# A nanobody against a Lactobacillaceae nucleotide pyrophosphohydrolase

A tyrosine stands on a β-strand of the target, its aromatic ring and hydroxyl flanked in sequence by charged residues. The target is a (deoxy)nucleoside triphosphate pyrophosphohydrolase from Lactobacillaceae, and the binder is a nanobody (VHH). All structures and binding outcomes here come from a structure prediction model, and none is measured in an assay.

Target: MKDIYVVGAAIIKDGKILCTKRSENRILGTLWEFPGGKVESSETPQDAIKREIKEELGASILVGKQVADTEKYEYSFGIVHLTVFYAQFAEESYGHVAHSDMRWMMQSSLYDLTWAPADLPAVEEIKSSDLSKLSFI

Starting binder: QVQLQESGGGLVQPGGSLRLSCAASGSDFSDMIFGWYRQPPGKQREWVATIDVGGKTNYADSVKGRFAISRDNAKNTVYLQMNDLKPEDTAVYYCNAVTEDESSWGQGTQVTVSS

Predicted starting complex, target first:
Amino acid sequence: MKDIYVVGAAIIKDGKILCTKRSENRILGTLWEFPGGKVESSETPQDAIKREIKEELGASILVGKQVADTEKYEYSFGIVHLTVFYAQFAEESYGHVAHSDMRWMMQSSLYDLTWAPADLPAVEEIKSSDLSKLSFI
Amino acid sequence: QVQLQESGGGLVQPGGSLRLSCAASGSDFSDMIFGWYRQPPGKQREWVATIDVGGKTNYADSVKGRFAISRDNAKNTVYLQMNDLKPEDTAVYYCNAVTEDESSWGQGTQVTVSS
Repeated sequence: MKDIYVVGAAIIKDGKILCTKRSENRILGTLWEFPGGKVESSETPQDAIKREIKEELGASILVGKQVADTEKYEYSFGIVHLTVFYAQFAEESYGHVAHSDMRWMMQSSLYDLTWAPADLPAVEEIKSSDLSKLSFI
Repeated sequence: QVQLQESGGGLVQPGGSLRLSCAASGSDFSDMIFGWYRQPPGKQREWVATIDVGGKTNYADSVKGRFAISRDNAKNTVYLQMNDLKPEDTAVYYCNAVTEDESSWGQGTQVTVSS
């Protein structure tokens, strides 16, 4: 069974979390997740998430603590090891990201979205967290 | 497309137990990840539990230690064993299946916990 290491960023702005919907023609299409991607060889997870957000959104982020423990989920196509970090945009100009595949969600509304299974433990942790007490570097 | 049918709901007293079943058809059961969700009266749907292809389980904090999700690949059925039930567990419970290509939901089964 193939191991797939993935990082995601729970990007926080004004008490909301940026969520992204996978394209309908990709694996797990139409399910929601945190923006991110695969960890490449010789990258730390923190370097991977910064690179992925730059590639995907054209934005730099400050990375906070990890959301919950790294979770592994066995899918038919492999074992996904998802690590999610709290994050915020390094500059306020990025905070107006608006794409049809993305939504800024209140904590209380996170389960209005249908999440990829591997993301669920992180969503549960974020739902119950005090976002005002996070710090970013 | 995967079709899901929940059963086993009902009325139960606080502290009691109930076992929900979710029968799946239409696709290869062993390739699916299953979840249970619930919608309490007047509230948004919330996640309860997930079981992956390898049988690894995860639970929402509110049900840890009281609920157990399991799967029987030979019977194409997913279960939710609910113990030490509380009034706040009152909800419609939905089974969910996820494969690499699709996500499907059952019609739901009502669980009512009342003193």

Numbering is sequential along each chain, with no antibody scheme. Every swap is made in the binder, on the best design so far, called the incumbent.

At the start, binder CDR2 lies along the target strand from E71 to Y75, while CDR1 touches target Y75, S76 and P117. CDR3 reaches target L28, F77 and P117, and framework W47 rests on the target's helical Y111, L120 and E124.

## Around target Y73, Y75 and P117

Problem: What does T50L do in CDR2?

Solution: Predicted affinity falls. Binder T50 packs against target Y73, and leucine keeps that contact while also reaching P117. The extra contact brings no benefit, perhaps because the space suits a smaller, partly polar side chain.

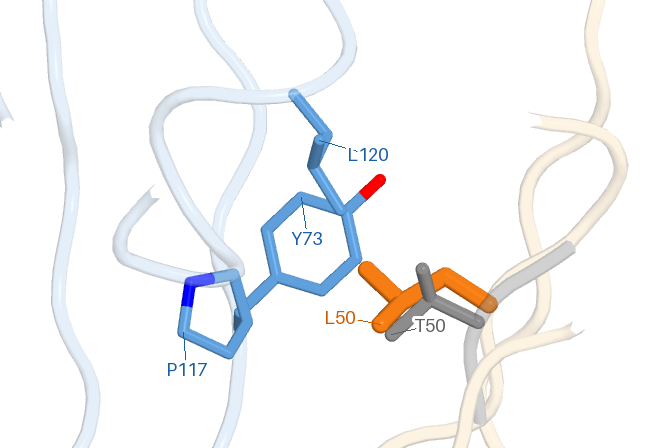
T50L beside target Y73, P117 and L120, with the old side chain gray, the new one orange and target residues blue. Each close-up shows one of several predicted models, with close polar atoms joined by dashes; a bond that most other predictions lack is treated as absent in the text.

Problem: How does I33L+V98P, in CDR1 and CDR3, fare?

Solution: It is predicted to destabilize the complex severely. In the incumbent, binder I33 and V98 both meet target P117, and I33 also meets Y75. The variant cannot be placed reliably. Both swaps remove a β-branched side chain, and either could spoil the fit.

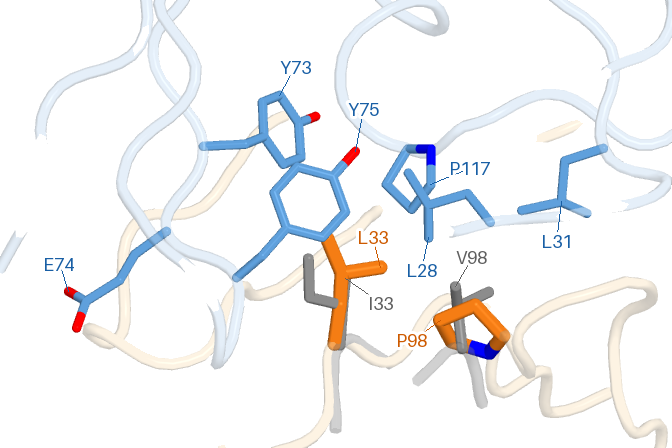
I33L+V98P laid onto the incumbent's pose, near target L31, Y75 and P117.

## Near target S76, L28 and the strand

Problem: What follows from D31N+T99I, also in CDR1 and CDR3?

Solution: Predicted binding is reduced. Binder residue 31 stays against target S76, while residue 99 loses its faint touch on L28. Binder W47 gains target P121 and binder D101 forms a salt bridge with target R22. However, binder E100 loses its backbone hydrogen bond to target L28 and its packing on F77, which may outweigh those gains.

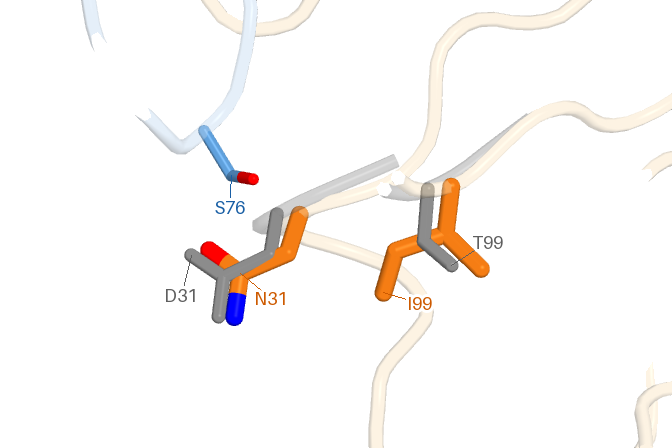
D31N+T99I, with target S76.

Problem: And D31E+N58H, in CDR1 and CDR2?

Solution: Predicted affinity rises, and this becomes the incumbent. Binder residue 31 still touches target S76. Like the asparagine, binder H58 packs on and hydrogen-bonds to target Y73, and it adds a hydrogen bond to E71, which loses its salt bridge with binder K56. A polar ring plausibly suits this aromatic and acidic pair, though neither swap is tested alone.

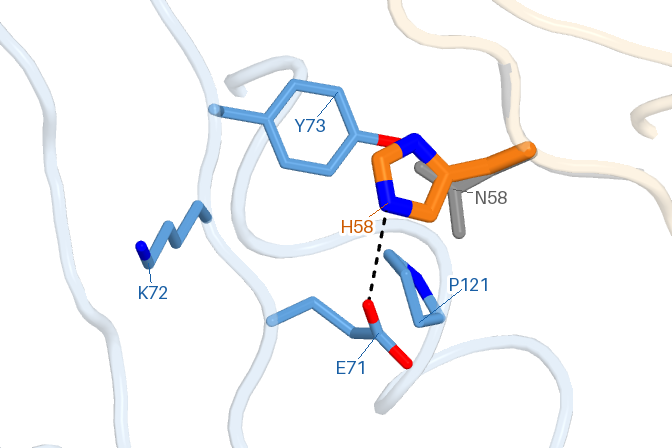
N58H beside target E71, K72, Y73 and P121.

Problem: What is the effect of I33P+G54L, in the same two loops?

Solution: Predicted binding is sharply reduced, and no dependable pose emerges. In the incumbent, binder I33 sits on target Y75 and P117, and G54 grazes E74. Proline restricts the backbone, and replacing glycine can strain a turn, so either swap could be responsible.

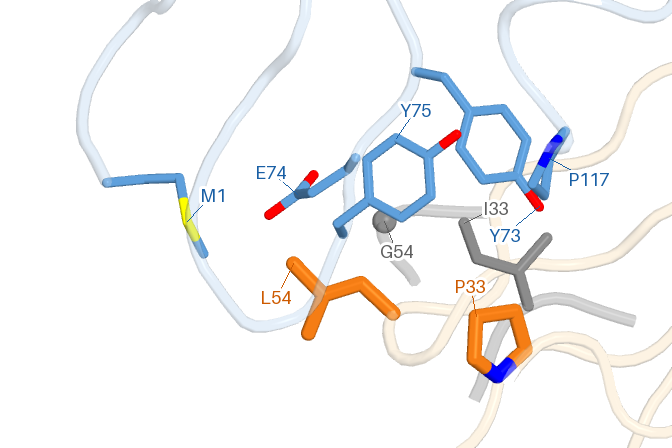
I33P+G54L near target E74, Y75 and P117.

Problem: Where does E31D+T99N lead?

Solution: Predicted binding is essentially unchanged, so the incumbent stays. Binder residue 31 still meets target S76, and residue 99 still only brushes L28. Elsewhere, binder E46 gains packing on target Y111 and a salt bridge with K127, to no net advantage.

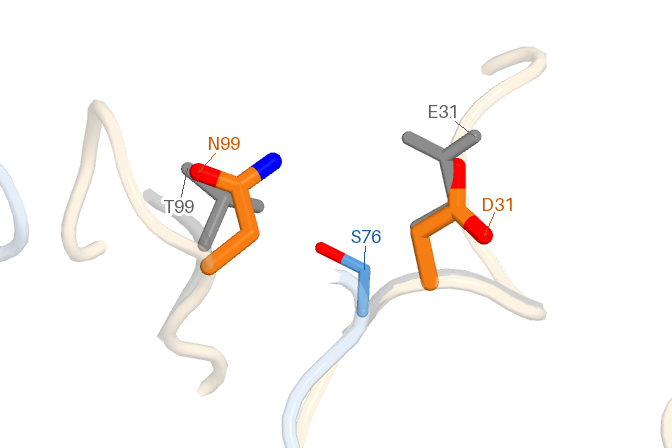
E31D+T99N, with target S76.

## CDR2 along the target strand

Problem: What happens with D52M?

Solution: Predicted affinity falls steeply, and the model cannot settle on a pose. Binder D52 packs on target E74 and hydrogen-bonds to its backbone, despite their like charges. Methionine removes the repulsion but cannot make a comparable bond, suggesting that the short polar anchor matters more.

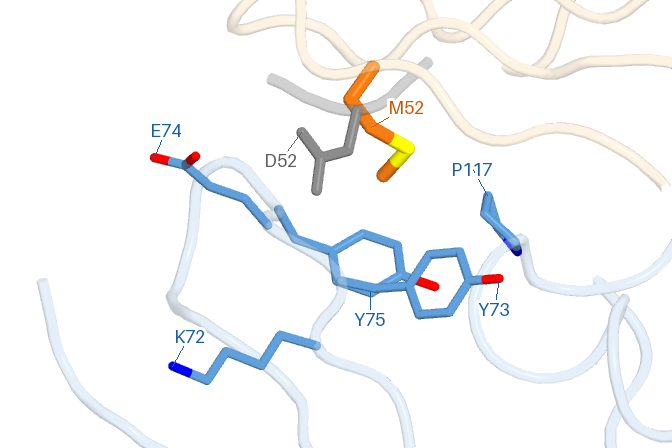
D52M near target Y73, E74 and Y75.

Problem: What about T50L+D52N?

Solution: The pair is predicted to destabilize the complex greatly. With no trustworthy pose, the contacts of binder 50 with target Y73 and of binder 52 with E74 cannot be followed. T50L alone costs less, on the starting binder, which hints that even asparagine replaces D52 poorly.

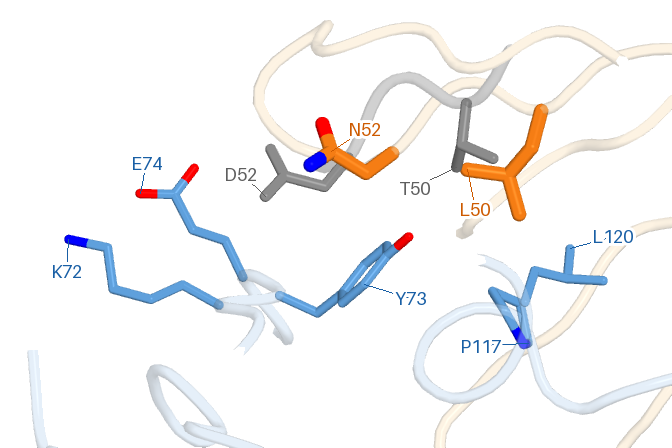
T50L+D52N near target Y73, E74, P117 and L120.

Problem: How does T50V+T99R compare?

Solution: Predicted binding is reduced. Binder V50 keeps target Y73 and adds L120, while R99 hardly reaches L28. Binder H58 loses its hydrogen bonds to target E71 and Y73, and binder K56 regains its salt bridge with E71. Valine matches threonine in shape, so the missing hydroxyl may matter, but T99R could also contribute.

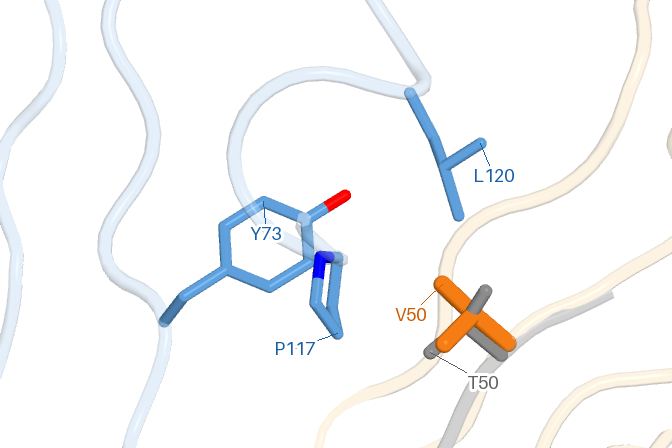
T50V beside target Y73, P117 and L120.

## The CDRs against target loops and strand

Problem: What comes of H58F+E100V, in CDR2 and CDR3?

Solution: Predicted affinity drops heavily, leaving no credible pose. Phenylalanine cannot make binder H58's hydrogen bonds to target E71 and Y73. Binder E100 packs on target I27 and F77 and hydrogen-bonds to S76 and the L28 backbone, and valine is shorter and nonpolar. Either loss could explain the result.

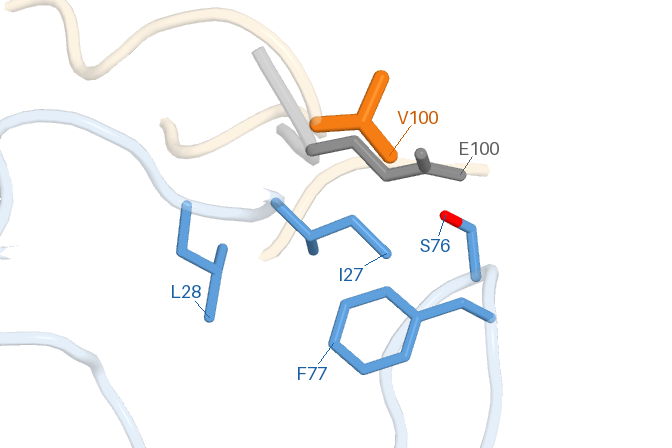
E100V laid onto the incumbent's pose, near target I27, L28, S76 and F77.

Problem: What does I33V do in CDR1?

Solution: It is predicted to stabilize the complex and becomes the incumbent. Binder V33 touches target Y75 and P117 just as isoleucine does, so the contacts do not explain the gain. Valine keeps the β-branch with one carbon fewer, and may fit more comfortably.

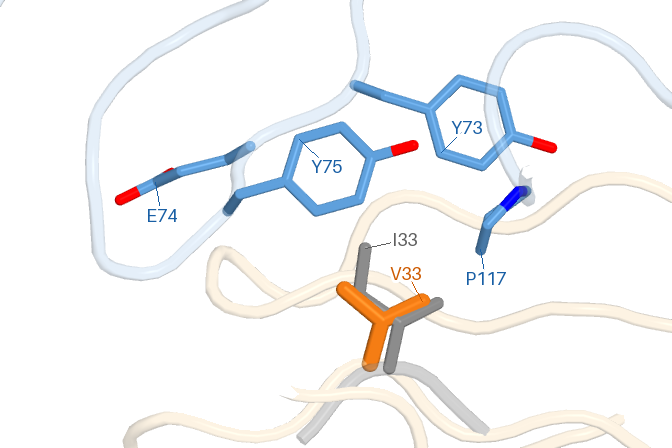
I33V beside target Y73, Y75 and P117.

Problem: How does H58K+S103F, in CDR2 and CDR3, turn out?

Solution: Predicted binding is greatly reduced. Binder K58 forms a salt bridge with target E71 and still packs on Y73, but gives up histidine's hydrogen bond to Y73 and its contact with P121. Binder F103 packs on target L31 and T114, where serine only skims L31. Binder E100 loses its backbone bond to target L28.

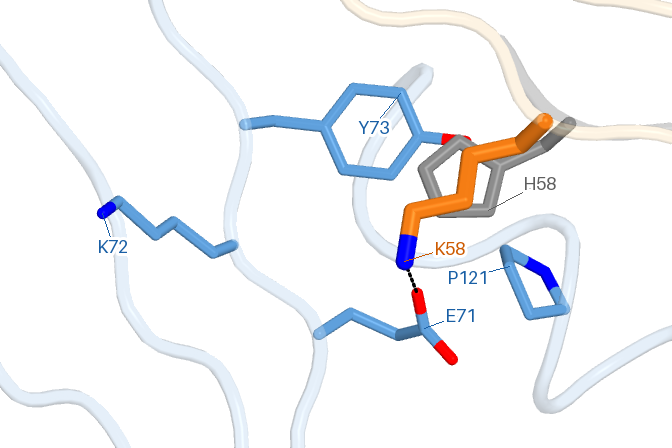
H58K beside target E71, Y73 and P121.

Problem: And S103F by itself?

Solution: Predicted affinity again falls steeply. Binder F103 makes the same contacts with target L31 and T114, and the bond from binder E100 to target L28 again disappears. The bulky ring probably displaces CDR3. This swap suffices for a large loss, leaving the effect of H58K unresolved.

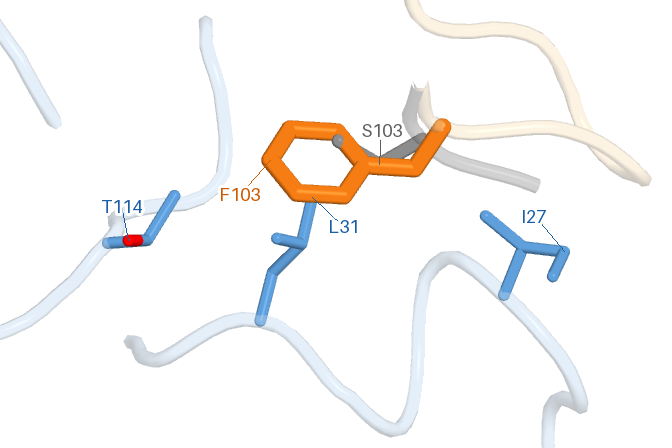
S103F beside target I27, L31 and T114.

Problem: What results from E31D+T99G?

Solution: Predicted binding is improved, giving a new incumbent. Binder residue 31 stays on target S76 and residue 99 remains marginal to L28, but binder E100 picks up packing on target I27. Glycine may let CDR3 settle against this loop. Since E31D+T99N is neutral, glycine is the likelier cause, though it is never tested alone.

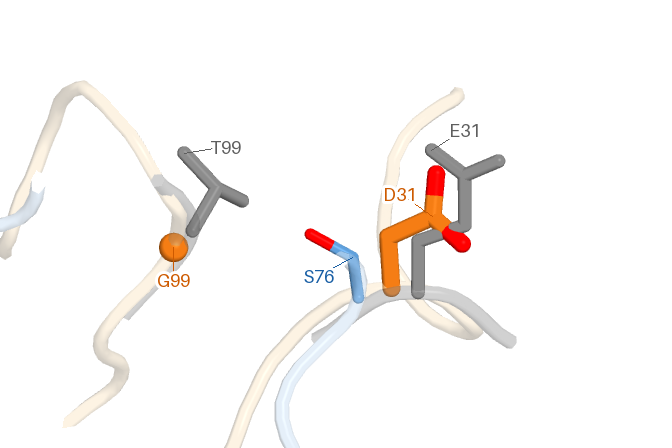
E31D+T99G, with target S76.

## The CDR2 turn at target E74

Problem: What does V53R+G54K do?

Solution: It is predicted to destabilize the complex strongly. Binder R53 keeps valine's backbone bond to target E74 and its packing on E74 and Y75, adding a salt bridge with E74 and contact with S76. Binder K54 now packs on target E74, binder K56 meets target K72, and binder D52 no longer has E74's charge close by. These seemingly favorable contacts do not explain the loss; replacing glycine may strain the turn.

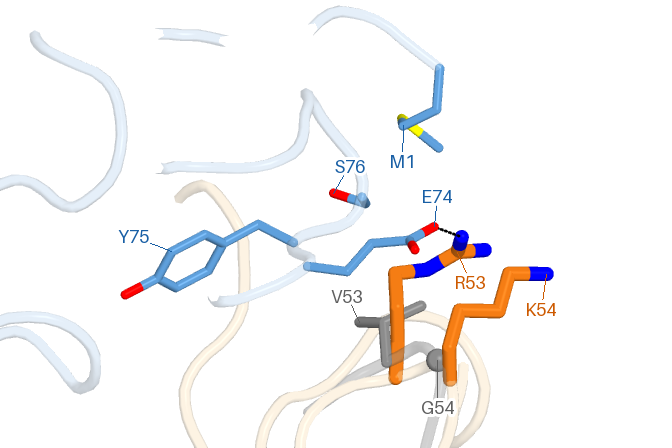
V53R+G54K beside target E74, Y75 and S76.

## What this target wants

The best design carries I33V+N58H+T99G, with residue 31 back at aspartate. Its modelled interface is confident, and its predicted binding is much improved over the start.

Final binder: QVQLQESGGGLVQPGGSLRLSCAASGSDFSDMVFGWYRQPPGKQREWVATIDVGGKTHYADSVKGRFAISRDNAKNTVYLQMNDLKPEDTAVYYCNAVGEDESSWGQGTQVTVSS

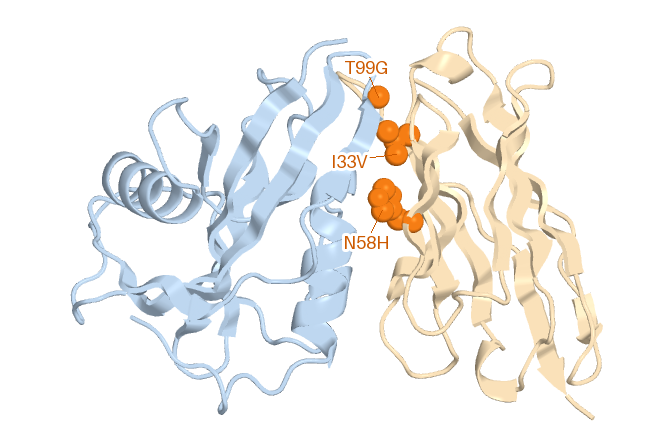
The final complex, with the target pale blue, the binder pale orange and side chains that differ from the start as orange spheres.

Along the target strand, the predictions favor a compact CDR2 with polar anchors. Binder T50 rests on target Y73, D52 and V53 hydrogen-bond to the backbone of target E74, and H58 hydrogen-bonds to target E71 and Y73. The evidence for keeping T50 and D52 is the most direct, since each is replaced alone at a predicted cost.

Target P117 appears to suit small, branched hydrophobic side chains, supplied by binder V33 and V98. In CDR3, the predictions favor flexible G99 beside E100, which packs on target I27 and F77. Every posed design that loses E100's backbone bond to target L28 has weaker predicted binding. Framework Y37 and W47 cover target L120 and R45 bonds to the target Y111 backbone, though none is tested by a swap.

The predictions argue against methionine at binder 52, leucine at 50 and a bulky ring at 103. Less certainly, because these swaps come in pairs, they disfavor proline at 33 or 98, nonpolar replacements at 58 and 100, and long side chains at 53 and 54. Here, extra contacts and salt bridges are poor guides to predicted affinity.